# Mutating an antibody Fv against a Marivivens SCP2 protein

The target is an SCP2 sterol-binding domain-containing protein from Marivivens.

Target sequence: MTFEDNVAIIRKGTERASLSDTLKFDCGDDGCIVLGPEGVATADAPADCTIRISTDNLSKLLHGKLNPMTGVMMGKLKVSGNPAVAMKLGQLISQSL

Starting Fv, with heavy (H:) and light (L:) chains each numbered sequentially: VH: QVQLVESGPALVKPTQTLTLTCSFSGFSLDSDDVGLSWIRQPPGKALEWLALIIYEDGKSYSSSLKTRLTISKDTSKSQVVLTMTNMDPVDTATYYCARLISKGGGRIPYLDLWGRGTLVTVSS VL: QPVLTQPPSASGTPGQRVTISCSGSSSDIRYLYVSWYQQVPGTAPKLLIYGNNKRPSGVPDRFSGSKSATSASLAISGLQSEDEADYYCAAVDMFVSPSVVFGGGTKLTVL

Structure prediction before any mutation:
């Protein structure tokens, strides 16, 4: 799965959502995905919550193939900022897929 | 039948290392939705979480006890083992093995099945 | 590491509704899923509620759970003498440092 494939999944999963907070997926050299009140952008901008994750592991997370808890235990993702934003937005994305 | 059975010594002397075994049956540690956890309870006191191990050998420990704890698994024997070093009379407790499971699209974790527990007394 | 606070005791008479609270810091409890466990004296804990308000198969529907931003509650309606037990809330921190935290427990007496 490509970085652009992940952007498309997140856009579709949040197209009907009302967002007040910002969540960033930091995929390293592949780029950043920020979702918030103005929609989804591919920019490295400040966010209320940042999830550092590889492109491949983000694809697994979005497809329900990566358990977030075990992902943190195995070092496949790291959460910084406000984790309540990650929980809220993750639930919205999971429900829309 | 899904079962968890704790085994180990009933009596340990101070400074000794405790080794506890959780034997499980009726399920496998073969996905990241299933883990095994150790919890203890001193007589008349609250439950205290100790450690967790998952399928991919990820491990987590109580921050206050992590230097004394080691959790491991042996999938060929369907067992999870906890060792706790430098035992002290305050470590006298019933030790429980419990299954942690994640459910639904949110992967909500909880302890759905508990063993009956094993009492470990630490006394000189 | 989050702290979950419960009242040390609660009581009720048969047929009444009793509520047991579980409080944490607002940021900790807000993003966590809460589960509840019943422990009859001399026995192992048993799951009653997971995911704040979900009841596993085999648990009577007189047990229910709820959660606000700052607290969780276990409610027992139609209180029965066999409900006399210790009750623990717990949360699993999935994102910062995966861990399980228990409340201090509530001893429920059925009068």
């Amino acid at each position: 799965m490509t970085f652009e494939d992940n952007v498309a999944i997140i856009r579709k999963g949040t197209e009907r959502a009302s967002l007040s907070d910002t969540l960033k997926f930091d995929c390293g050299d592949d780029g950043c995905i920020v979702l918030g009140p103005e929609g989804v952008a591919t920019a490295d901008a400040p966010a209320d919550c940042t999830i550092r994750i590889s492109t491949d592991n983000l694809s697994k997370l979005l497809h329900g193939k990566l358990n977030p808890m075990t992902g943190v235990m195995m070092g496949k993702l790291k959460v910084s900022g406000n984790p309540a934003v990650a929980m809220k937005l993750g639930q919205l994305i999971s429900q829309s897929l | 039948q899904v079962q968890l059975v704790e085994s180990g010594p009933a009596l340990v002397k101070p400074t000794q290392t405790l080794t506890l075994t959780c034997s499980f049956s009726g399920f496998s540690l073969d996905s990241d939705d299933v883990g095994l956890s150790w919890i203890r309870q001193p007589p008349g006191k609250a439950l205290e979480w100790l450690a967790l191990i998952i399928y991919e050998d990820g491990k987590s420990y109580s921050s206050s006890l992590k230097t004394r704890l080691t959790i491991s698994k042996d999938t060929s024997k369907s067992q999870v083992v906890l060792t706790m070093t430098n035992m002290d009379p305050v470590d006298t407790a019933t030790y429980y093995c419990a299954r942690l499971i994640s459910k639904g699209g949110g992967r909500i974790p909880y302890l759905d099945l508990w063993g009956r527990g094993t009492l470990v007394t630490v006394s000189s | 590491q989050p702290v979950l606070t419960q009242p040390p005791s609660a009581s009720g008479t048969p047929g009444q509704r009793v509520t047991i609270s579980c409080s944490g810091s607002s940021s900790d409890i807000r993003y966590l899923y809460v589960s509840w466990y019943q422990q009859v004296p001399g026995t192992a804990p048993k799951l009653l509620i997971y995911g704040n308000n979900k009841r596993p198969s085999g648990v009577p529907d007189r047990f229910s759970g709820s959660k606000s931003a700052t607290s969780a509650s276990l409610a027992i309606s139609g209180l029965q003498s066999e409900d006399e037990a210790d009750y623990y809330c717990a949360a699993v921190d999935m994102f910062v440092s995966p861990s399980v935290v228990f409340g201090g427990g509530t001893k429920l007496t059925v009068l």

Every structure and every effect on binding described here is a computed prediction, not a measurement.

## CDR-H2 and CDR-L3 around target M73

The first mutation is S to E at position H:60, in CDR-H2, where the serine only grazes M73 (residues without a prefix are the target's). The mutation boosts predicted affinity. The glutamate rests against M73, probably because its longer side chain can reach the methionine. This mutant becomes the parent, the best design so far, on which new mutants are built and against which they are judged.

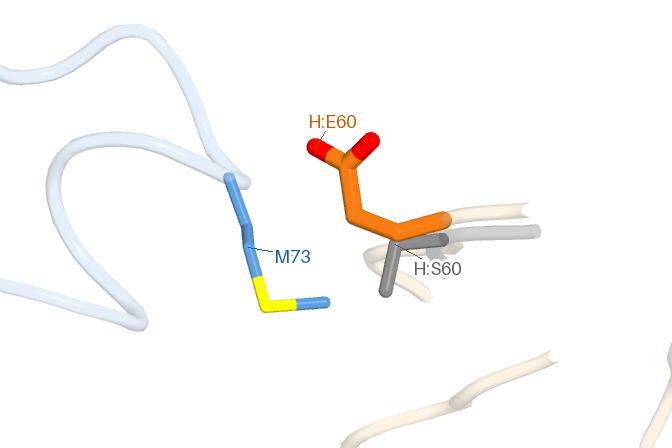
S to E at position H:60 beside M73, with the old side chain in gray, the new one in orange and the target in blue. These views use one predicted model apiece and draw its polar contacts as dashes; the discussion ignores those that don't recur across predictions.

Next comes P to L at position L:98, in CDR-L3. The proline lies against M69, V72 and M73, a hydrophobic face of a target helix. The predicted effect on binding is strongly unfavorable. Leucine keeps V72 and M73 but loses M69, and L:M94 parts from P68. Since leucine is also hydrophobic, the missing feature is probably the ring's shape or its restraint on the loop.

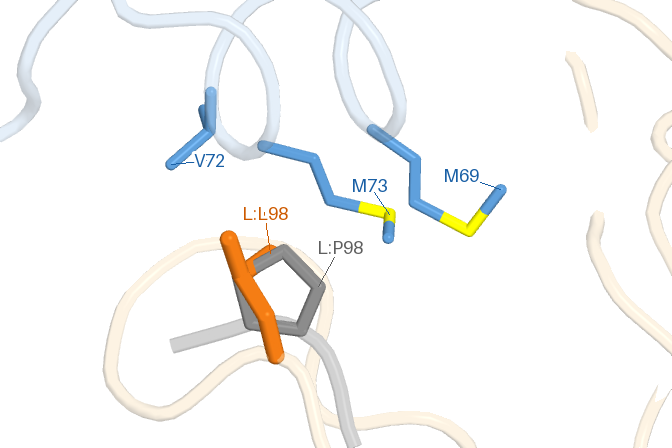
P to L at position L:98, with target M69, V72 and M73.

## The light chain around target P83 and M87

One mutant combines L to I at position H:52, Y to I at position L:31 and F to H at position L:95. In the parent, H:L52 touches M73, L:Y31 touches P83 and A84, and L:F95 sits among P68, V79 and M87. The combination is predicted to be sharply affinity-lowering. H:I52 only skims M73, L:I31 has no stable contact, and L:H95 lies against P83. A polar histidine may suit the phenylalanine's greasy site poorly, but its share of the loss cannot be separated out.

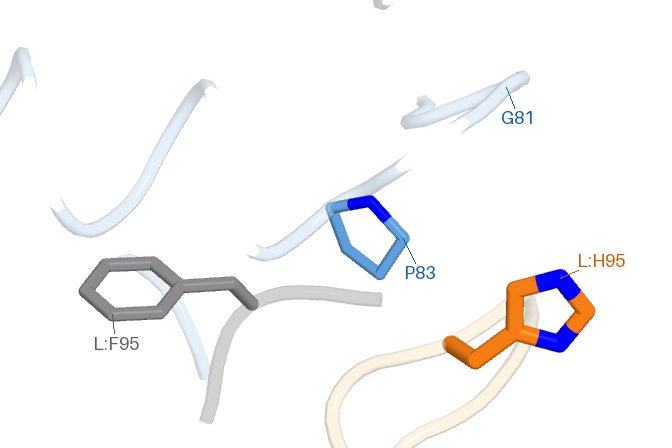
F to H at position L:95 near target G81 and P83, with the parent superimposed on the mutant's pose.

Y to R at position L:33 replaces a CDR-L1 ring that leans on M87. Modelled binding is weaker than in the parent. The arginine makes only glancing contact with M87 and Q91, and CDR-L3 contacts shift, with both L:M94 and L:F95 leaving P68. A flexible, charged side chain is probably a poorer partner for methionine than a flat aromatic ring.

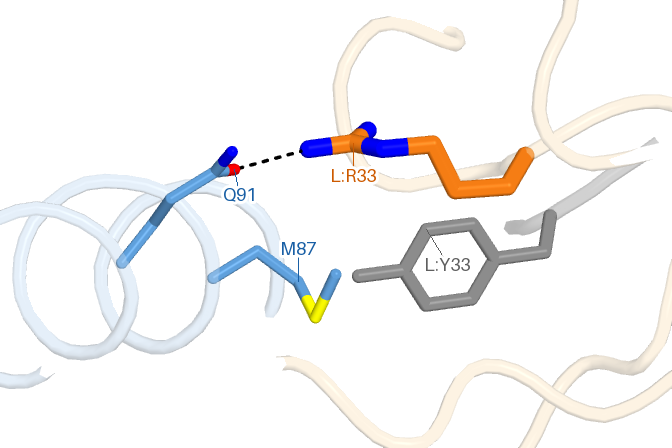
Y to R at position L:33, with target M87 and Q91.

Another mutant carries L to P at position H:100, Y to W at position L:31 and F to P at position L:95. H:L100, in CDR-H3, contacts M69, while L:Y31 meets P83 and A84, and L:F95 meets P68, V79 and M87. Predicted affinity goes down steeply. The complex cannot be modelled reliably, so the new contacts are unknown. Prolines restrict the backbone and could distort both CDR3 loops, though the tryptophan may also contribute.

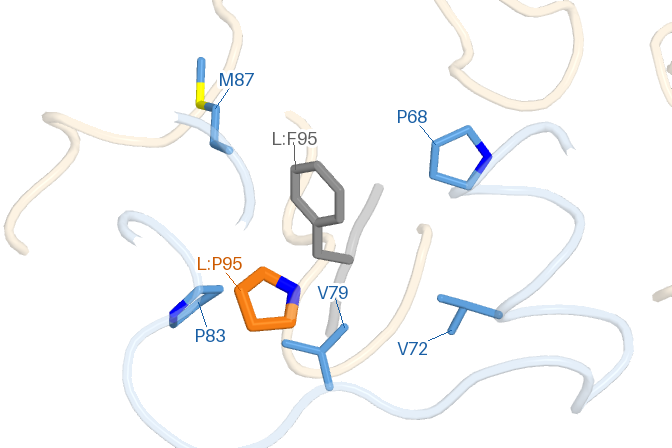
F to P at position L:95, with the mutant placed on the parent's pose beside target P68, V72, V79, P83 and M87.

## Loop positions near target M69 and M73

K to R at position H:59 alters a CDR-H2 residue that just brushes M73. The mutation spares predicted affinity. Arginine brushes M73 in the same way, and exchanging one long, positive side chain for another at the rim presumably changes little. The parent keeps its lysine.

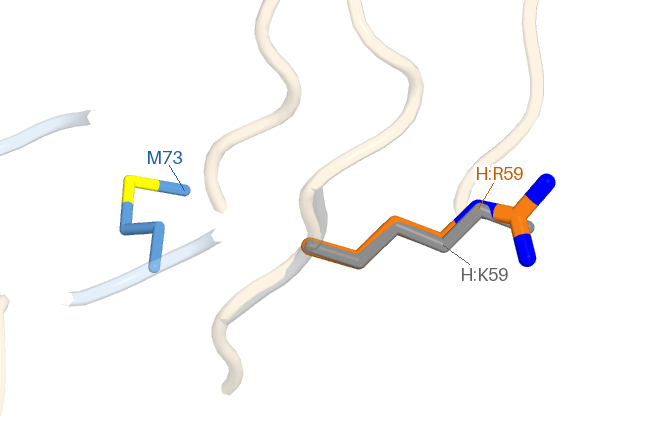
K to R at position H:59, with target M73.

D to G at position L:93 removes a CDR-L3 side chain that has only marginal contact with M69. The computed effect is strongly unfavorable. Glycine is just as marginal there, so target contacts do not explain the result. The aspartate may support the loop's shape, or glycine may leave the backbone too flexible.

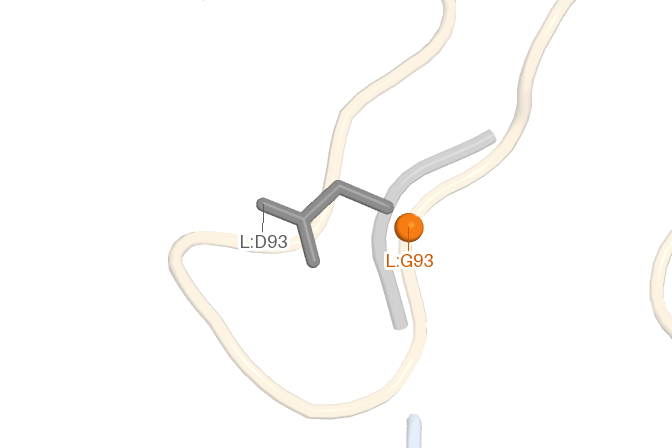
D to G at position L:93, with no target residue near enough to draw.

In CDR-H3, P to A at position H:109 replaces a ring that rests on M69. The mutation is predicted to be severely affinity-lowering. Alanine scarcely reaches M69, and the hydrogen bonds from H:D33 to N67 and from H:R107 to the G64 backbone disappear. New contacts of L:Y31 with M87 and K88 do not compensate. Such scattered changes suggest that the proline helps position the loop and, through it, the whole Fv.

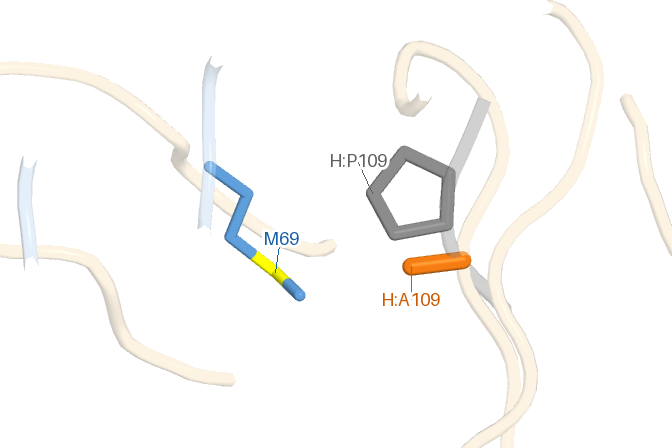
P to A at position H:109, with target M69.

## CDR-L1 beside target A84

Y to F at position L:31 takes the hydroxyl off the tyrosine that touches P83 and A84. The mutant is expected to bind more weakly than the parent. Its ring keeps A84 but trades P83 for M87 and K88, while L:M94 loses P68. The hydroxyl may help orient the ring, although no hydrogen bond to the target accounts for this.

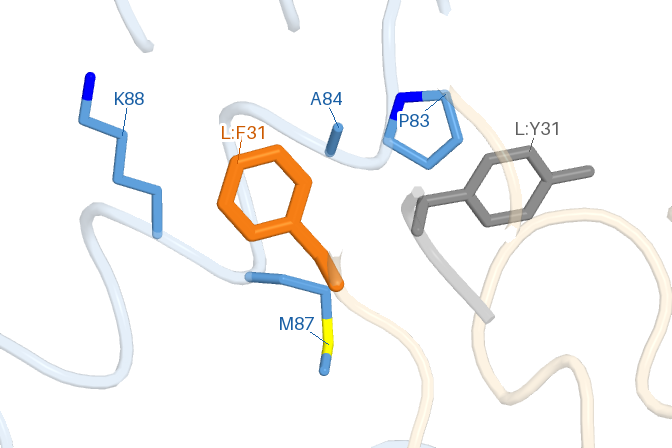
Y to F at position L:31, with target P83, A84, M87 and K88.

## The CDR3 loops between target N67 and the M87 helix

S to A at position H:102 removes a CDR-H3 hydroxyl that hydrogen-bonds to N67. Predicted affinity falls a long way. Alanine cannot make that bond and hardly contacts N67, and L:M94 again loses P68. With so little change in size, the missing hydrogen bond is the likeliest cause.

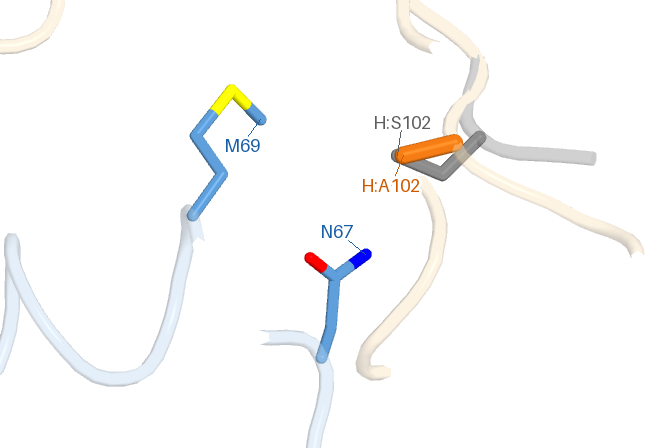
S to A at position H:102, with target N67 and M69.

The next mutant joins R to Q at position H:107, M to V at position L:94 and P to L at position L:98. H:R107 hydrogen-bonds to the G64 backbone and lies along N67 and P68. L:M94 touches P68 and M69, and L:P98 covers M69, V72 and M73. Together the mutations badly compromise predicted affinity, and the pose is too uncertain to read contacts from. The leucine at L:98 is very costly alone and could be enough to explain this, so little can be concluded about the other positions.

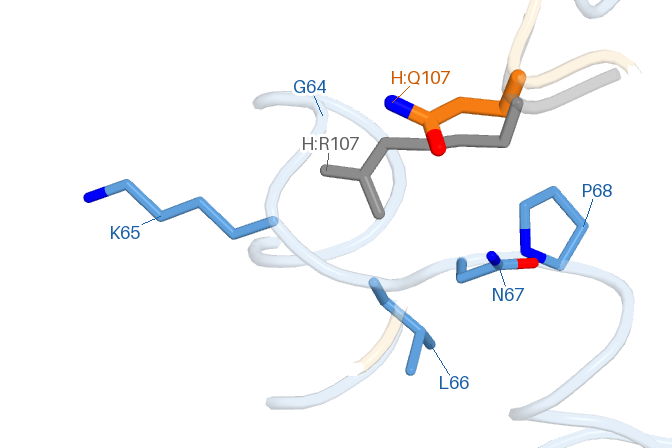
R to Q at position H:107, with the mutant placed on the parent's pose beside target G64 through P68.

A different combination is R to W at position H:107, M to F at position L:94 and F to L at position L:95. The old residues all meet at P68, with H:R107 also reaching G64 and N67, L:M94 reaching M69, and L:F95 reaching V79 and M87. The predicted effect is favorable, and this mutant becomes the parent.

H:W107 gives up the arginine's hydrogen bond and settles against L61, P68, M87, G90 and I93. L:F94 spans P68, M69 and M87, while L:L95 fits against V79, A86 and M87. Nearby, L:Y33 moves from M87 to Q91, and H:L52 gains M69 as H:P109 loses it. Fuller coverage of a hydrophobic surface probably explains the gain, which belongs to the mutations as a group.

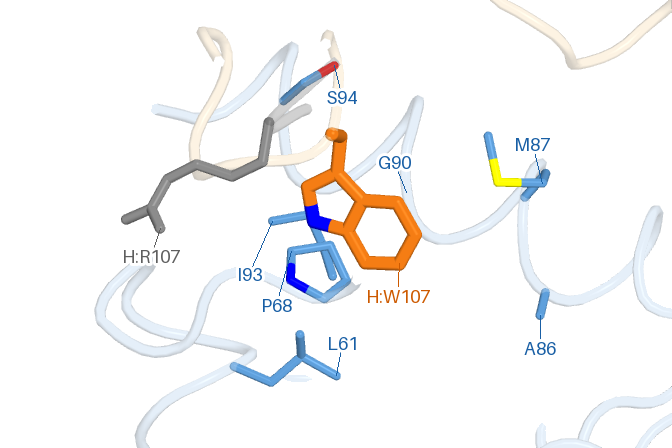
R to W at position H:107, with target residues including L61, P68, M87, G90 and I93.

On this parent, V to G at position L:96 removes a CDR-L3 side chain that touches P83. The mutation is predicted to be affinity-preserving. Glycine leaves P83 and only skims V72, which suggests that the valine's contact adds little. The valine is retained.

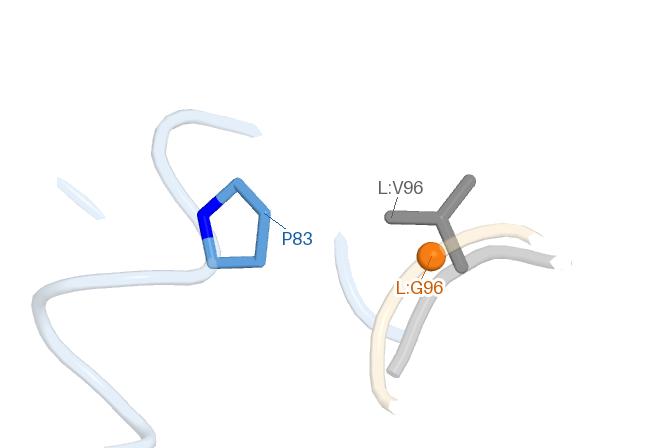
V to G at position L:96, with target P83.

W to L at position H:107 shrinks the side chain that covers L61, P68, M87, G90 and I93. Computed binding is weaker than in the parent. Leucine touches M87, G90 and Q91 but no longer reaches L61, P68 or I93. This single mutation shows that the tryptophan matters in the modelled interface, probably because its broad ring bridges a patch too wide for leucine.

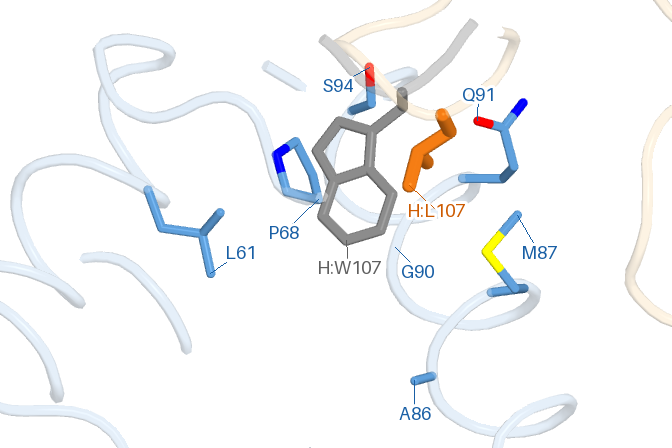
W to L at position H:107, with target residues including L61, P68, M87, G90 and Q91.

## The rim near target M73, Q91 and S94

E to S at position H:60 restores the starting residue in place of the glutamate lying against M73. Predicted affinity goes up, and this mutant becomes the parent. Serine again only grazes M73, while H:L52 loses M73 and L:P98 loses V72, so the contacts do not explain the gain. Glutamate is favored in the starting design and serine here, which suggests that the CDR3 mutations change what this position needs.

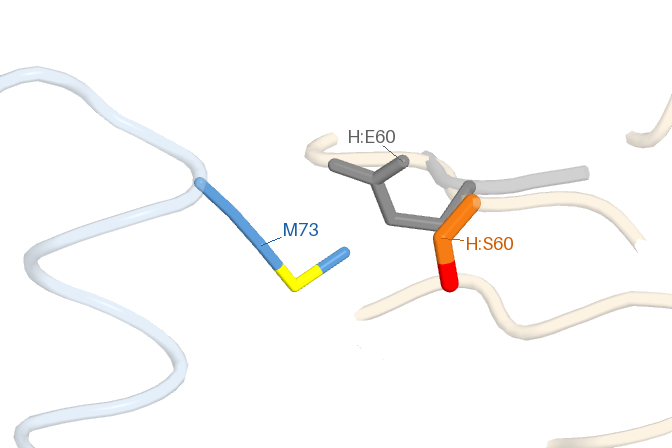
E to S at position H:60, with target M73.

G to Y at position H:104 adds a large ring in CDR-H3, where glycine has faint contact with S94 and L97. The mutation leaves predicted affinity about the same and is not carried forward. Tyrosine lies against S94, but a small polar partner probably offers the ring little to bury.

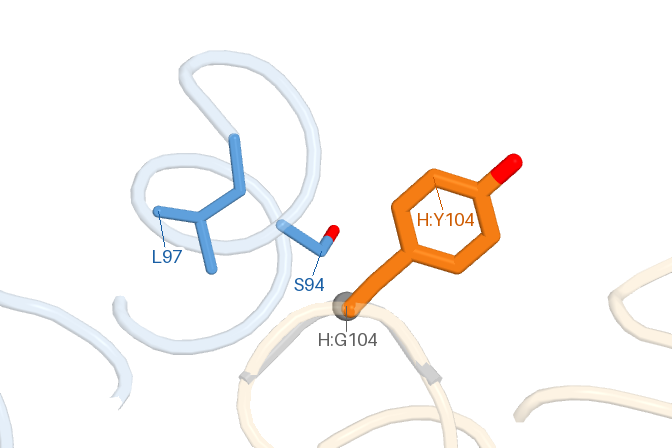
G to Y at position H:104, with target S94 and L97.

R to N at position L:30 changes a CDR-L1 residue that now just brushes Q91. The computed effect on binding is essentially null, so arginine stays. The asparagine forms a backbone hydrogen bond with Q91. At the rim, such a bond may do little more than replace one with water.

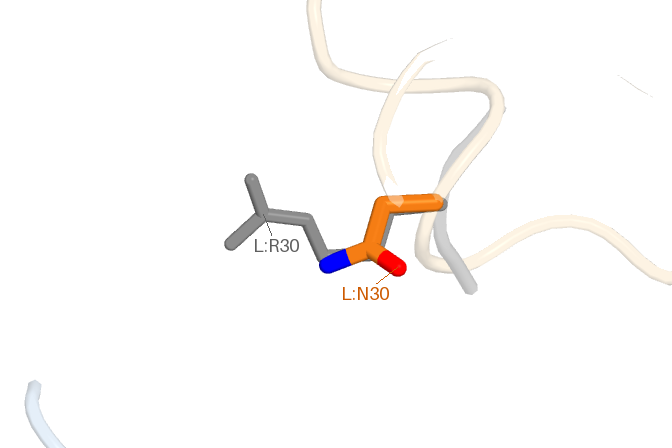
R to N at position L:30, with no target residue near enough to draw.

S to F at position H:60 puts an aromatic ring where serine grazes M73. The mutation is predicted to be affinity-lowering. Phenylalanine does contact M73, and hydrogen bonds appear from H:D32 and H:W107 to the backbones of N67 and G90, respectively. However, H:D33 loses its bond to N67, H:L52 leaves M69 and H:E56 leaves M74. The ring may shift how the heavy chain sits. As with glutamate in this background, closer contact with M73 brings no predicted benefit.

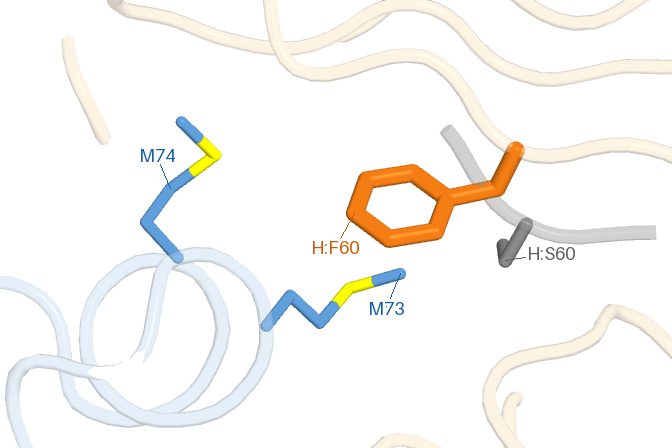
S to F at position H:60, with target M73 and M74.

## The whole interface

The best design is the parent with serine restored at H:60. It differs from the start by R to W at position H:107, M to F at position L:94 and F to L at position L:95. Its predicted binding is far better than that of the starting Fv, and its interface is modelled with confidence.

Final sequence: VH: QVQLVESGPALVKPTQTLTLTCSFSGFSLDSDDVGLSWIRQPPGKALEWLALIIYEDGKSYSSSLKTRLTISKDTSKSQVVLTMTNMDPVDTATYYCARLISKGGGWIPYLDLWGRGTLVTVSS VL: QPVLTQPPSASGTPGQRVTISCSGSSSDIRYLYVSWYQQVPGTAPKLLIYGNNKRPSGVPDRFSGSKSATSASLAISGLQSEDEADYYCAAVDFLVSPSVVFGGGTKLTVL

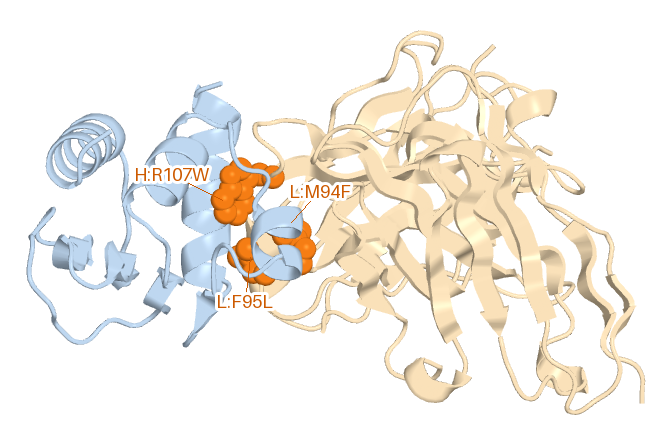
The final complex, with the target in pale blue, the binder in pale orange and the side chains that differ from the start as orange spheres.

The predictions favor broad hydrophobic coverage of the target around P68, M69 and M87. Tryptophan suits H:107 better than leucine does, and it works alongside an aromatic L:F94 and an aliphatic L:L95, whose separate contributions are unknown. H:L52, H:I54, H:L100 and L:P98 cover the methionine-rich helix from M69 to M74. Beside it, N67 calls for polar partners, notably the hydroxyl of H:S102. H:D32 and H:D33 also hydrogen-bond there, and H:E56 pairs with K76, though no mutant probes these acidic residues.

The predictions also favor keeping the prolines at H:109 and L:98, the aspartate at L:93 and the tyrosines at L:31 and L:33, all tested before the tryptophan is introduced. They argue against disturbing residues likely to shape the CDR3 loops and, in the final background, against glutamate or phenylalanine in place of the small serine at H:60. Extra rim contacts at H:104 or L:30 bring no clear predicted gain.